# Editing an antibody Fv against a Paraburkholderia antitoxin

The target is a type II toxin-antitoxin system antitoxin of the prevent-host-death family, from Paraburkholderia, possibly a single domain of it: MKKHSMFSVAQLKAHAEALVDAVDGSREAVVITQHGTAKAVLQGVGSFLMLQQAVNLLERLAIQHGEVLKGARDEIDAVLNHLRQGAR

The starting Fv is: VH: QVQLVESGGGVVQPGRSLRLSCAASGFTFSKHVMHWVRQAPGKGLEWVALITGKLKNAYYADSVKGRFTISRDNSKNTVYLQVNTLRAEDTALYYCARTRPIPLGESPLFIDYWGQGTLVTVSS VL: QSVLTQPPSVSAAPGQMVTISCSGSSSNILYLSASWYQHLPGTAPKLLIYDNDKRPSGIPDRFSGSKSGTSVTLGITGLQTGDEADYYCGTDDDDKPSLVFGGGTKLTVL

The site covers a strand from S5 to S8, a helical stretch from A10 to V23, and nearby residues including E28, V30, H35 and G36. Binder residues carry VH or VL and are numbered sequentially along each chain; unprefixed residues belong to the target. All structures are computed, and every statement about binding comes from prediction rather than measurement. Each variant is built on the incumbent, the best design so far.

## The rim from K13 to G36

Once VH I102→R, VL D94→G and VL P97→D are made, the binder is predicted to grip the target far more loosely than the starting design does. Originally, VH I102 packs against H15, A18 and L19, VL D94 hydrogen-bonds to H35, and VL P97 rests on A10 and K13. The variant has no reliable pose. Two nonpolar contact residues become charged and a hydrogen-bonding side chain disappears, so any of the edits could be responsible.

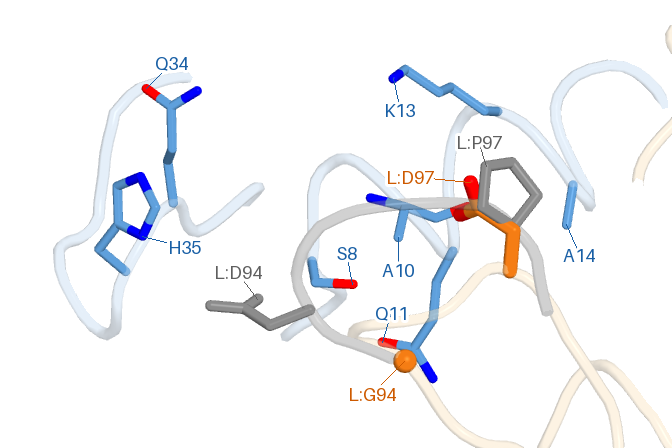
VL P97→D and VL D94→G near A10, K13 and H35, with old side chains gray, new ones orange and target residues blue. Dashes in these pictures mark polar contacts in a single prediction; the text counts only contacts that most of the models share.

Pairing VH Y59→L with VL L32→R strongly disfavors predicted binding. VH Y59 only grazes K13, and VL L32 only grazes S8 and Q11. The variant cannot be placed with confidence, and such light contacts explain little, though a long, charged arginine may be hard to accommodate there.

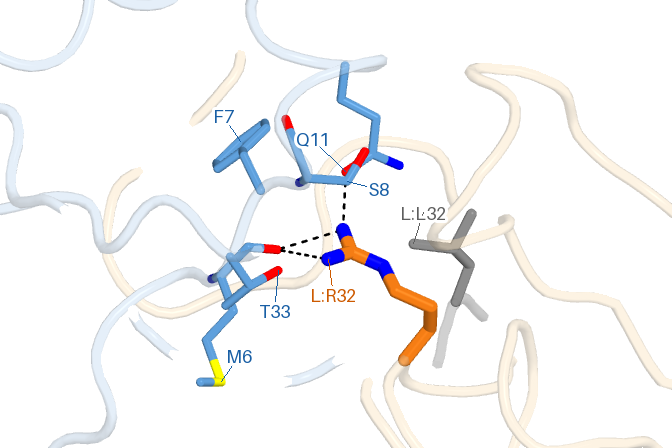
VL L32→R near F7, S8 and Q11.

A quick pass on VH S107→G, VL L32→G and VL D92→F suggests that they hurt modelled binding. The first two positions touch the target lightly, while VL D92 hydrogen-bonds to Q11. No dependable pose emerges. Phenylalanine cannot make that bond, and two new glycines may loosen their loops.

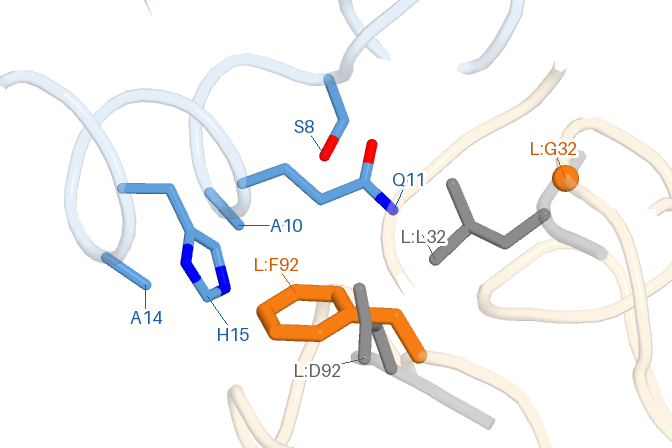
VL D92→F and VL L32→G near S8, Q11 and A14.

VL Y31→R with VL P97→I leaves the Fv a much weaker binder in the prediction. The incumbent's VL Y31 lies against H35 and G36, and its VL P97 against A10 and K13. The new pose is uncertain. Both edits remove rings, one a flat packing surface and the other a backbone restraint, and either loss could matter.

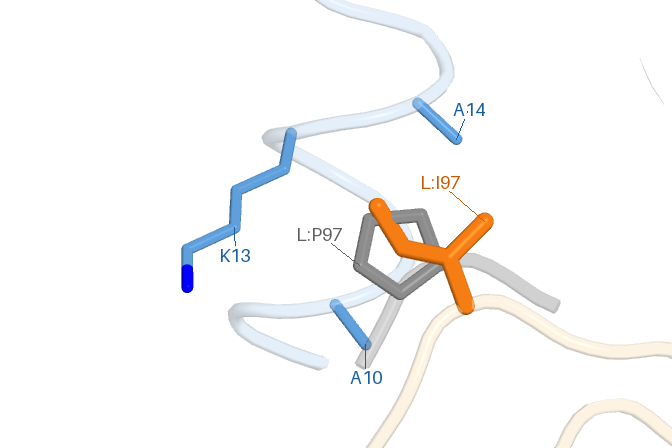
VL P97→I beside A10, K13 and A14.

Against the incumbent, VH L55→G with VL Y31→D likely loses on predicted binding. VH L55 packs on E17 and hydrogen-bonds to it through its backbone. Glycine gives up that side chain, and aspartate offers H35 and G36 much less surface than tyrosine. Without a trustworthy pose, the two effects stay entangled.

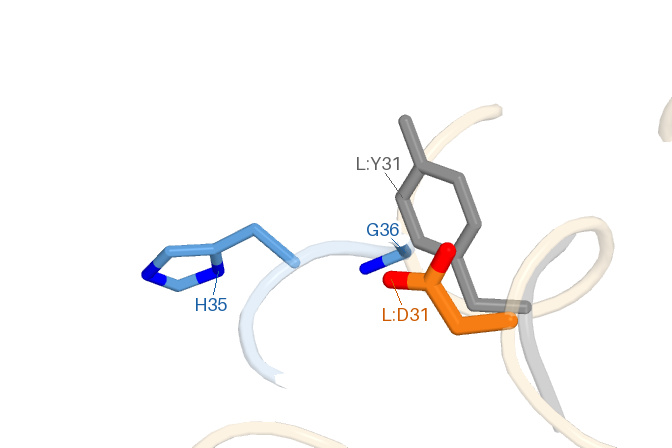
VL Y31→D beside H35 and G36.

The variant with VH K54→H and VL P97→H seems, by computation, to bind far less strongly than the incumbent. VH K54 bonds to E17 through its backbone, which histidine could also do, although it mostly lacks lysine's positive charge. The pose is again unresolved. Every replacement of VL P97 accompanies a large drop, which hints that proline suits this spot, but none comes alone. The starting design remains the incumbent.

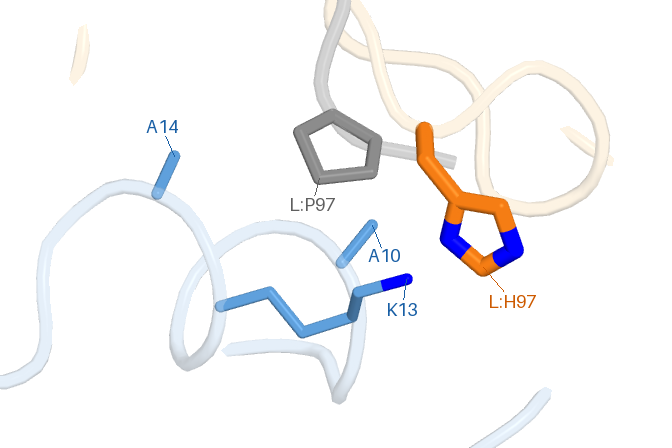
VL P97→H facing A10, K13 and A14.

## Around F7, Q11 and E17

Once VH L109→P is made, the binder is expected to hold the target more tightly than the incumbent does. Leucine packs on F7, Q11 and H15; proline keeps F7 and H15 but lets go of Q11, and the backbone bond from VH G53 to E17 also lapses. The contacts therefore do not explain the gain. Proline may help hold CDR-H3 in a suitable shape. The edit is carried forward.

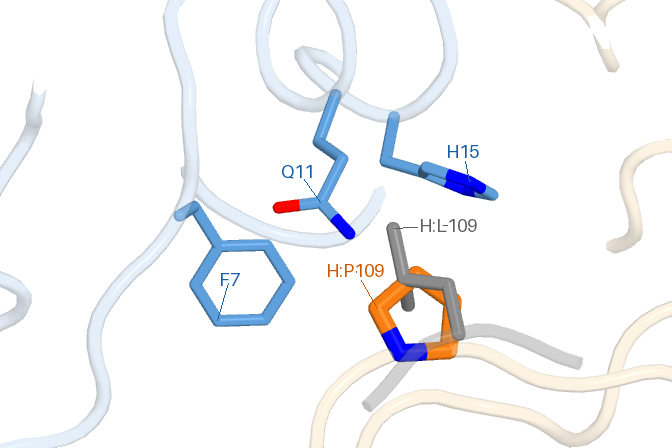
VH L109→P among F7, Q11 and H15.

VL L32→F, in CDR-L1, weighs heavily against predicted binding. Leucine just brushes S8 and Q11, and the phenylalanine variant yields no credible pose. This edit comes alone, so a lightly contacting position clearly can matter. Since the smaller glycine also appears in a losing variant, leucine's particular shape may be what supports the local loops.

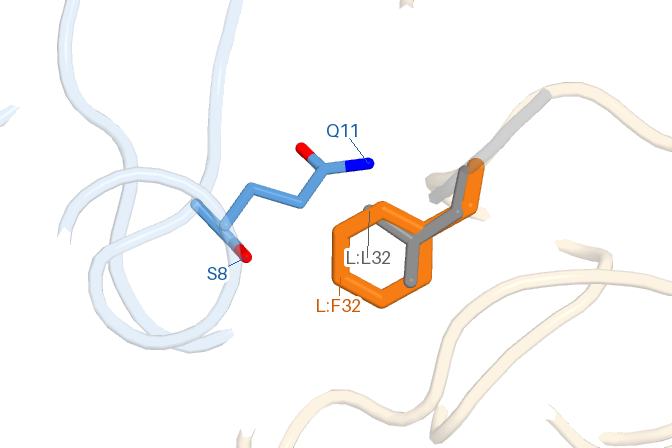
VL L32→F beside S8 and Q11.

At a quick look, VH G53→D, VH L55→G and VH K56→G seem to help computed binding. VH D53 now packs on E17 and A18 and hydrogen-bonds to the A18 backbone, despite lying near the like charges of E17 and D21. VH G55 loses leucine's contacts with E17, but VH G56 supplies a backbone bond to it. VH T52 trades packing on A14 for another bond to E17, VH K54 packs on E17, and VH L50 reaches A14.

The glycines plausibly let CDR-H2 settle around the glutamate, though no single edit can be credited. All three enter the incumbent, including VH L55→G, earlier part of a losing pair.

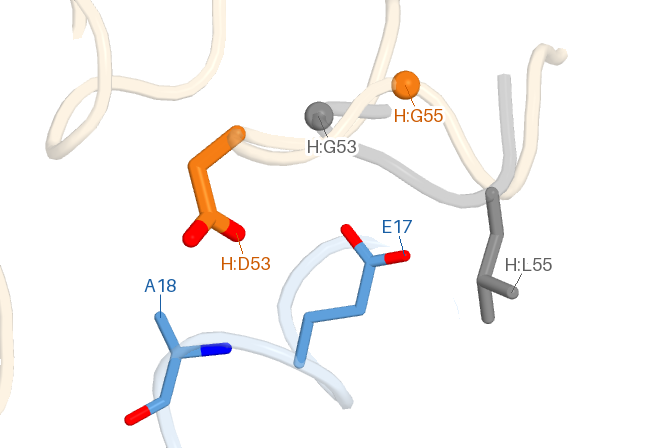
VH G53→D and VH L55→G beside E17 and A18.

VL D92→R and VL K96→R together make for a much weaker predicted binder. VL D92 bonds to Q11, while VL K96 hardly meets A10. The variant's placement is unreliable. Lysine to arginine is conservative, so the charge reversal and added length beside Q11 are the likelier cause.

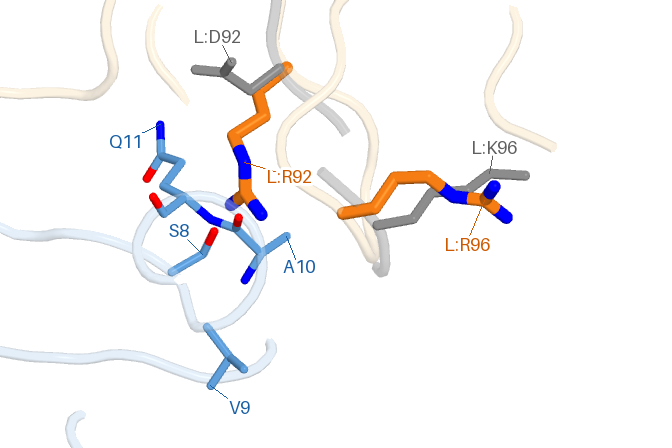
VL D92→R and VL K96→R near S8, A10 and Q11, laid onto the earlier design's pose.

Set against the incumbent, VH P103→V with VL S98→A likely wins on modelled binding. VH V103 only skims S5, as proline does, and VL position 98 has no steady contact either way. The changes appear elsewhere: VH P108 packs on F7 and Q11, VH E106 recovers its starting backbone bond to S5, and VL D94 loses its bond to the H35 backbone. The benefit looks indirect, perhaps a reseating of CDR-H3. Both edits are kept.

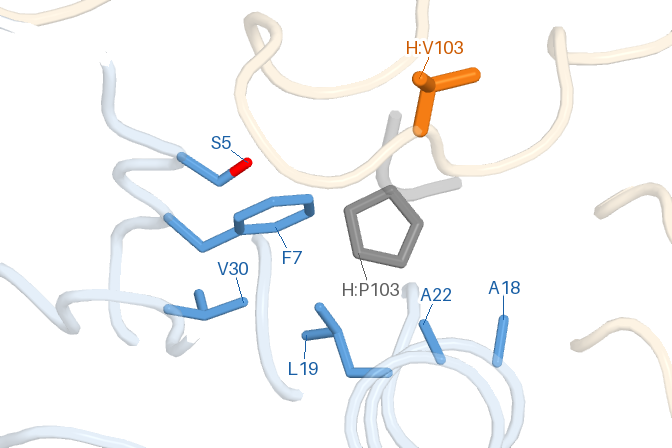
VH P103→V near S5, F7 and A22.

The VH T52→A and VL D92→H variant appears in the model to bind less strongly than the incumbent. Alanine lacks the hydroxyl that can bond to E17, and only grazes A14 and E17. Histidine still packs on Q11 but makes no hydrogen bond. VH I102 picks up H15, which apparently does not make up for two lost polar contacts.

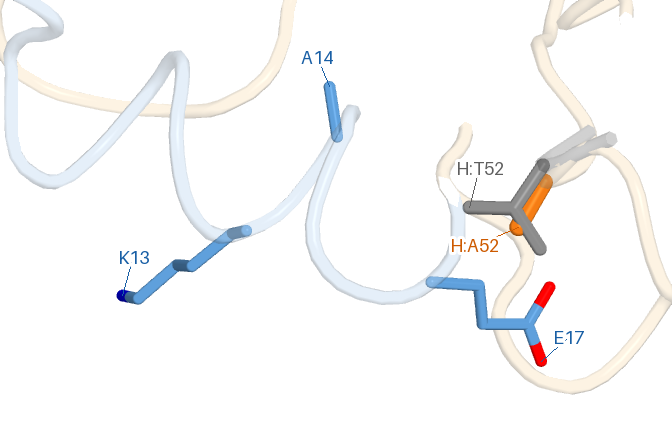
VH T52→A near K13, A14 and E17.

## CDR-H3 and the neighboring loops

With VL Y31→Q and VL L32→N in place, the predicted grip is far looser than the incumbent's. Locally the edits look productive: VL Q31 keeps the packing on H35 and G36 and bonds to the G36 backbone, while VL N32 bonds to S8. However, CDR-H3 changes its contacts. VH L104 leaves V23 and E28 for V30 and VH E106 loses its bond to S5, although VH T99 and VH I102 gain H15. The new bonds may not repay that shift or the loss of nonpolar surface.

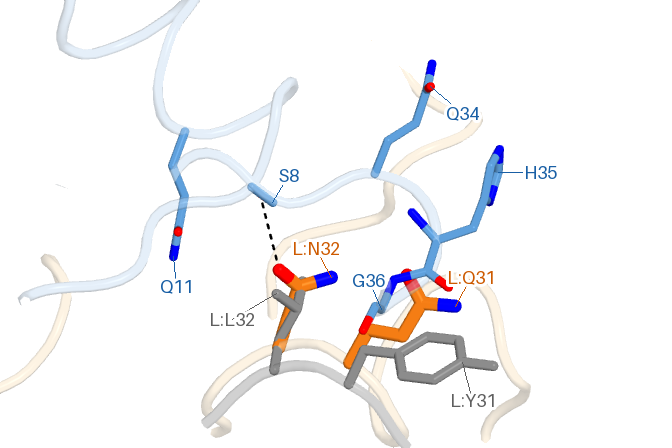
VL Y31→Q and VL L32→N near S8, H35 and G36.

Combining VH P108→L and VH P109→L in CDR-H3 has a roughly neutral influence on predicted binding. VH L108 retains only a slight touch on F7, while VH L109 covers F7, Q11 and H15. VH T99 gains H15, and new hydrogen bonds link VH G105 to E28 and VH S107 to M6. Gains and losses seem to cancel, so proline at VH 109 is not essential in every setting. The incumbent stays.

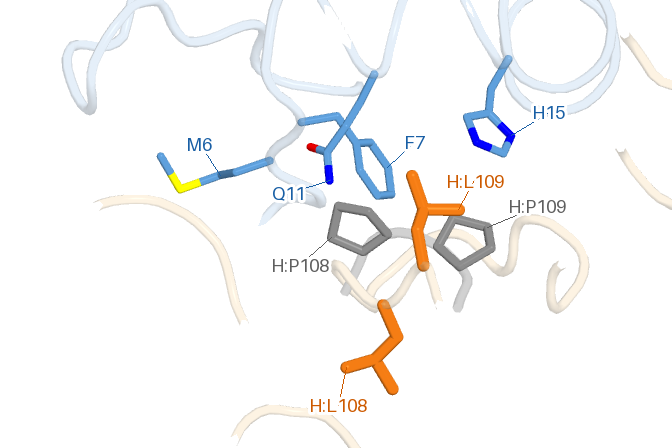
VH P108→L and VH P109→L near F7, Q11 and H15.

A first read of VH G55→L, VH E106→D and VL L32→F is that they badly hurt computed binding. VH L55 regains its contacts with E17, but VH T52 loses its bond there and VH D53 leaves A18. VH D106 bonds through its backbone to H4 instead of S5. VL F32 packs on S8 and Q11, yet that edit is already costly alone and may account for much of this drop.

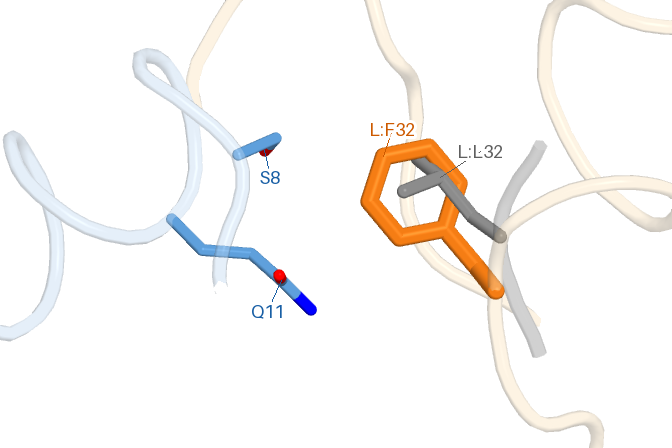
VL L32→F next to S8 and Q11.

VH I102→G, VH P108→T and VL D95→Y leave a binder that is expected to be much weaker. In the incumbent, VH I102 covers F7, A18 and L19, VH P108 covers F7 and Q11, and VL D95 sits at the fringe of A10 and H35. No convincing pose results. Stripping nonpolar surface from two residues on F7 is a plausible cause, though the new tyrosine may contribute.

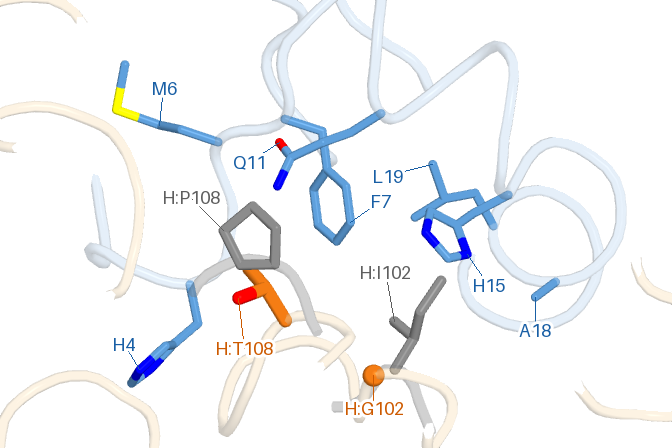
VH I102→G and VH P108→T around F7, Q11 and L19.

Compared with the incumbent, VH P109→L, VL D92→F and VL L99→V likely lose by a wide predicted margin. VH L109 keeps F7 and H15, and VL position 99 has no steady contact before or after. VL F92 spreads over A10, Q11 and A14 but forfeits the hydrogen bond to Q11. Meanwhile VH I102 loses F7, and VH P108 loses F7 and Q11. The bulky ring may be displacing CDR-H3, but its effect is not isolated.

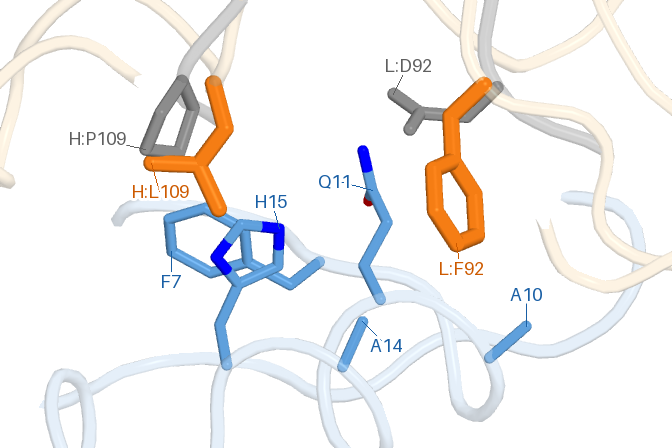
VH P109→L and VL D92→F around F7, Q11 and H15.

It seems from the modelling that the VH T52→Y and VH P108→V variant binds much less strongly than the incumbent. Its pose is too uncertain to read. Tyrosine may be too large to reproduce threonine's bond to E17, and valine may not match proline's fit on F7 and Q11. Neither edit is kept.

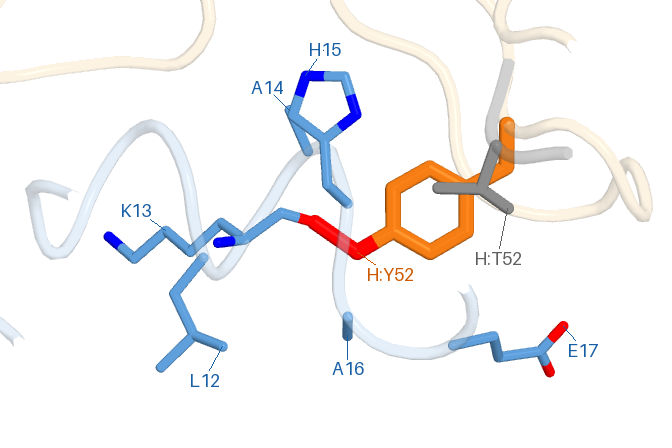
VH T52→Y near A14, H15 and E17.

## The assembled interface

The best design carries VH G53→D, VH L55→G, VH K56→G, VH P103→V, VH L109→P and VL S98→A. It is predicted to bind far better than the start, with moderate confidence in the modelled interface.

Its sequence is: VH: QVQLVESGGGVVQPGRSLRLSCAASGFTFSKHVMHWVRQAPGKGLEWVALITDKGGNAYYADSVKGRFTISRDNSKNTVYLQVNTLRAEDTALYYCARTRPIVLGESPPFIDYWGQGTLVTVSS VL: QSVLTQPPSVSAAPGQMVTISCSGSSSNILYLSASWYQHLPGTAPKLLIYDNDKRPSGIPDRFSGSKSGTSVTLGITGLQTGDEADYYCGTDDDDKPALVFGGGTKLTVL

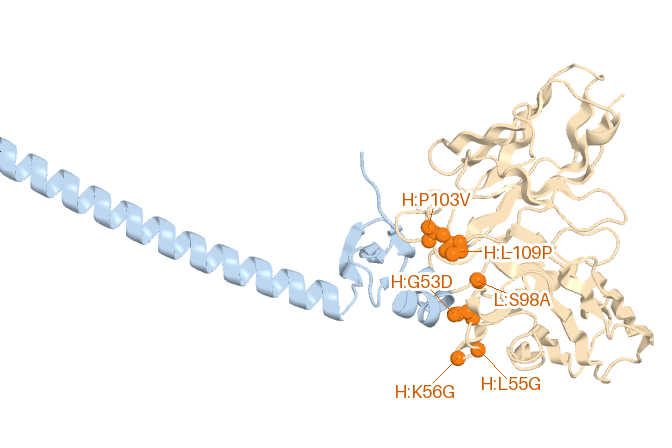
The whole final complex, with the target pale blue, the binder pale orange and side chains that differ from the start as orange spheres.

The predictions favor nonpolar CDR-H3 side chains across F7, H15, A18, L19, A22 and V23. VH I102, VH L104, VH P108 and VH P109 provide them, with a leucine pair about as good as the two prolines, while the backbone of VH G105 and VH E106 bonds to S5. Around E17 they favor a compact, polar CDR-H2: a small hydroxyl at VH 52, aspartate at VH 53, glycines at VH 55 and 56, and VH K54 forming a salt bridge with D21.

In VL, they favor keeping a short hydrogen-bonding acid at VL 92 for Q11, VL Y31 and VL D94 at the H35 loop, and VL P97 against K13 and A14, though the evidence here comes from combined edits. The clearest thing to avoid is phenylalanine in place of VL L32. Bulky residues at VL 92, and glycine or arginine at VH 102, also appear only in losing variants. For this target, the predictions favor preserving the fit of the loops over adding local contacts that disturb it.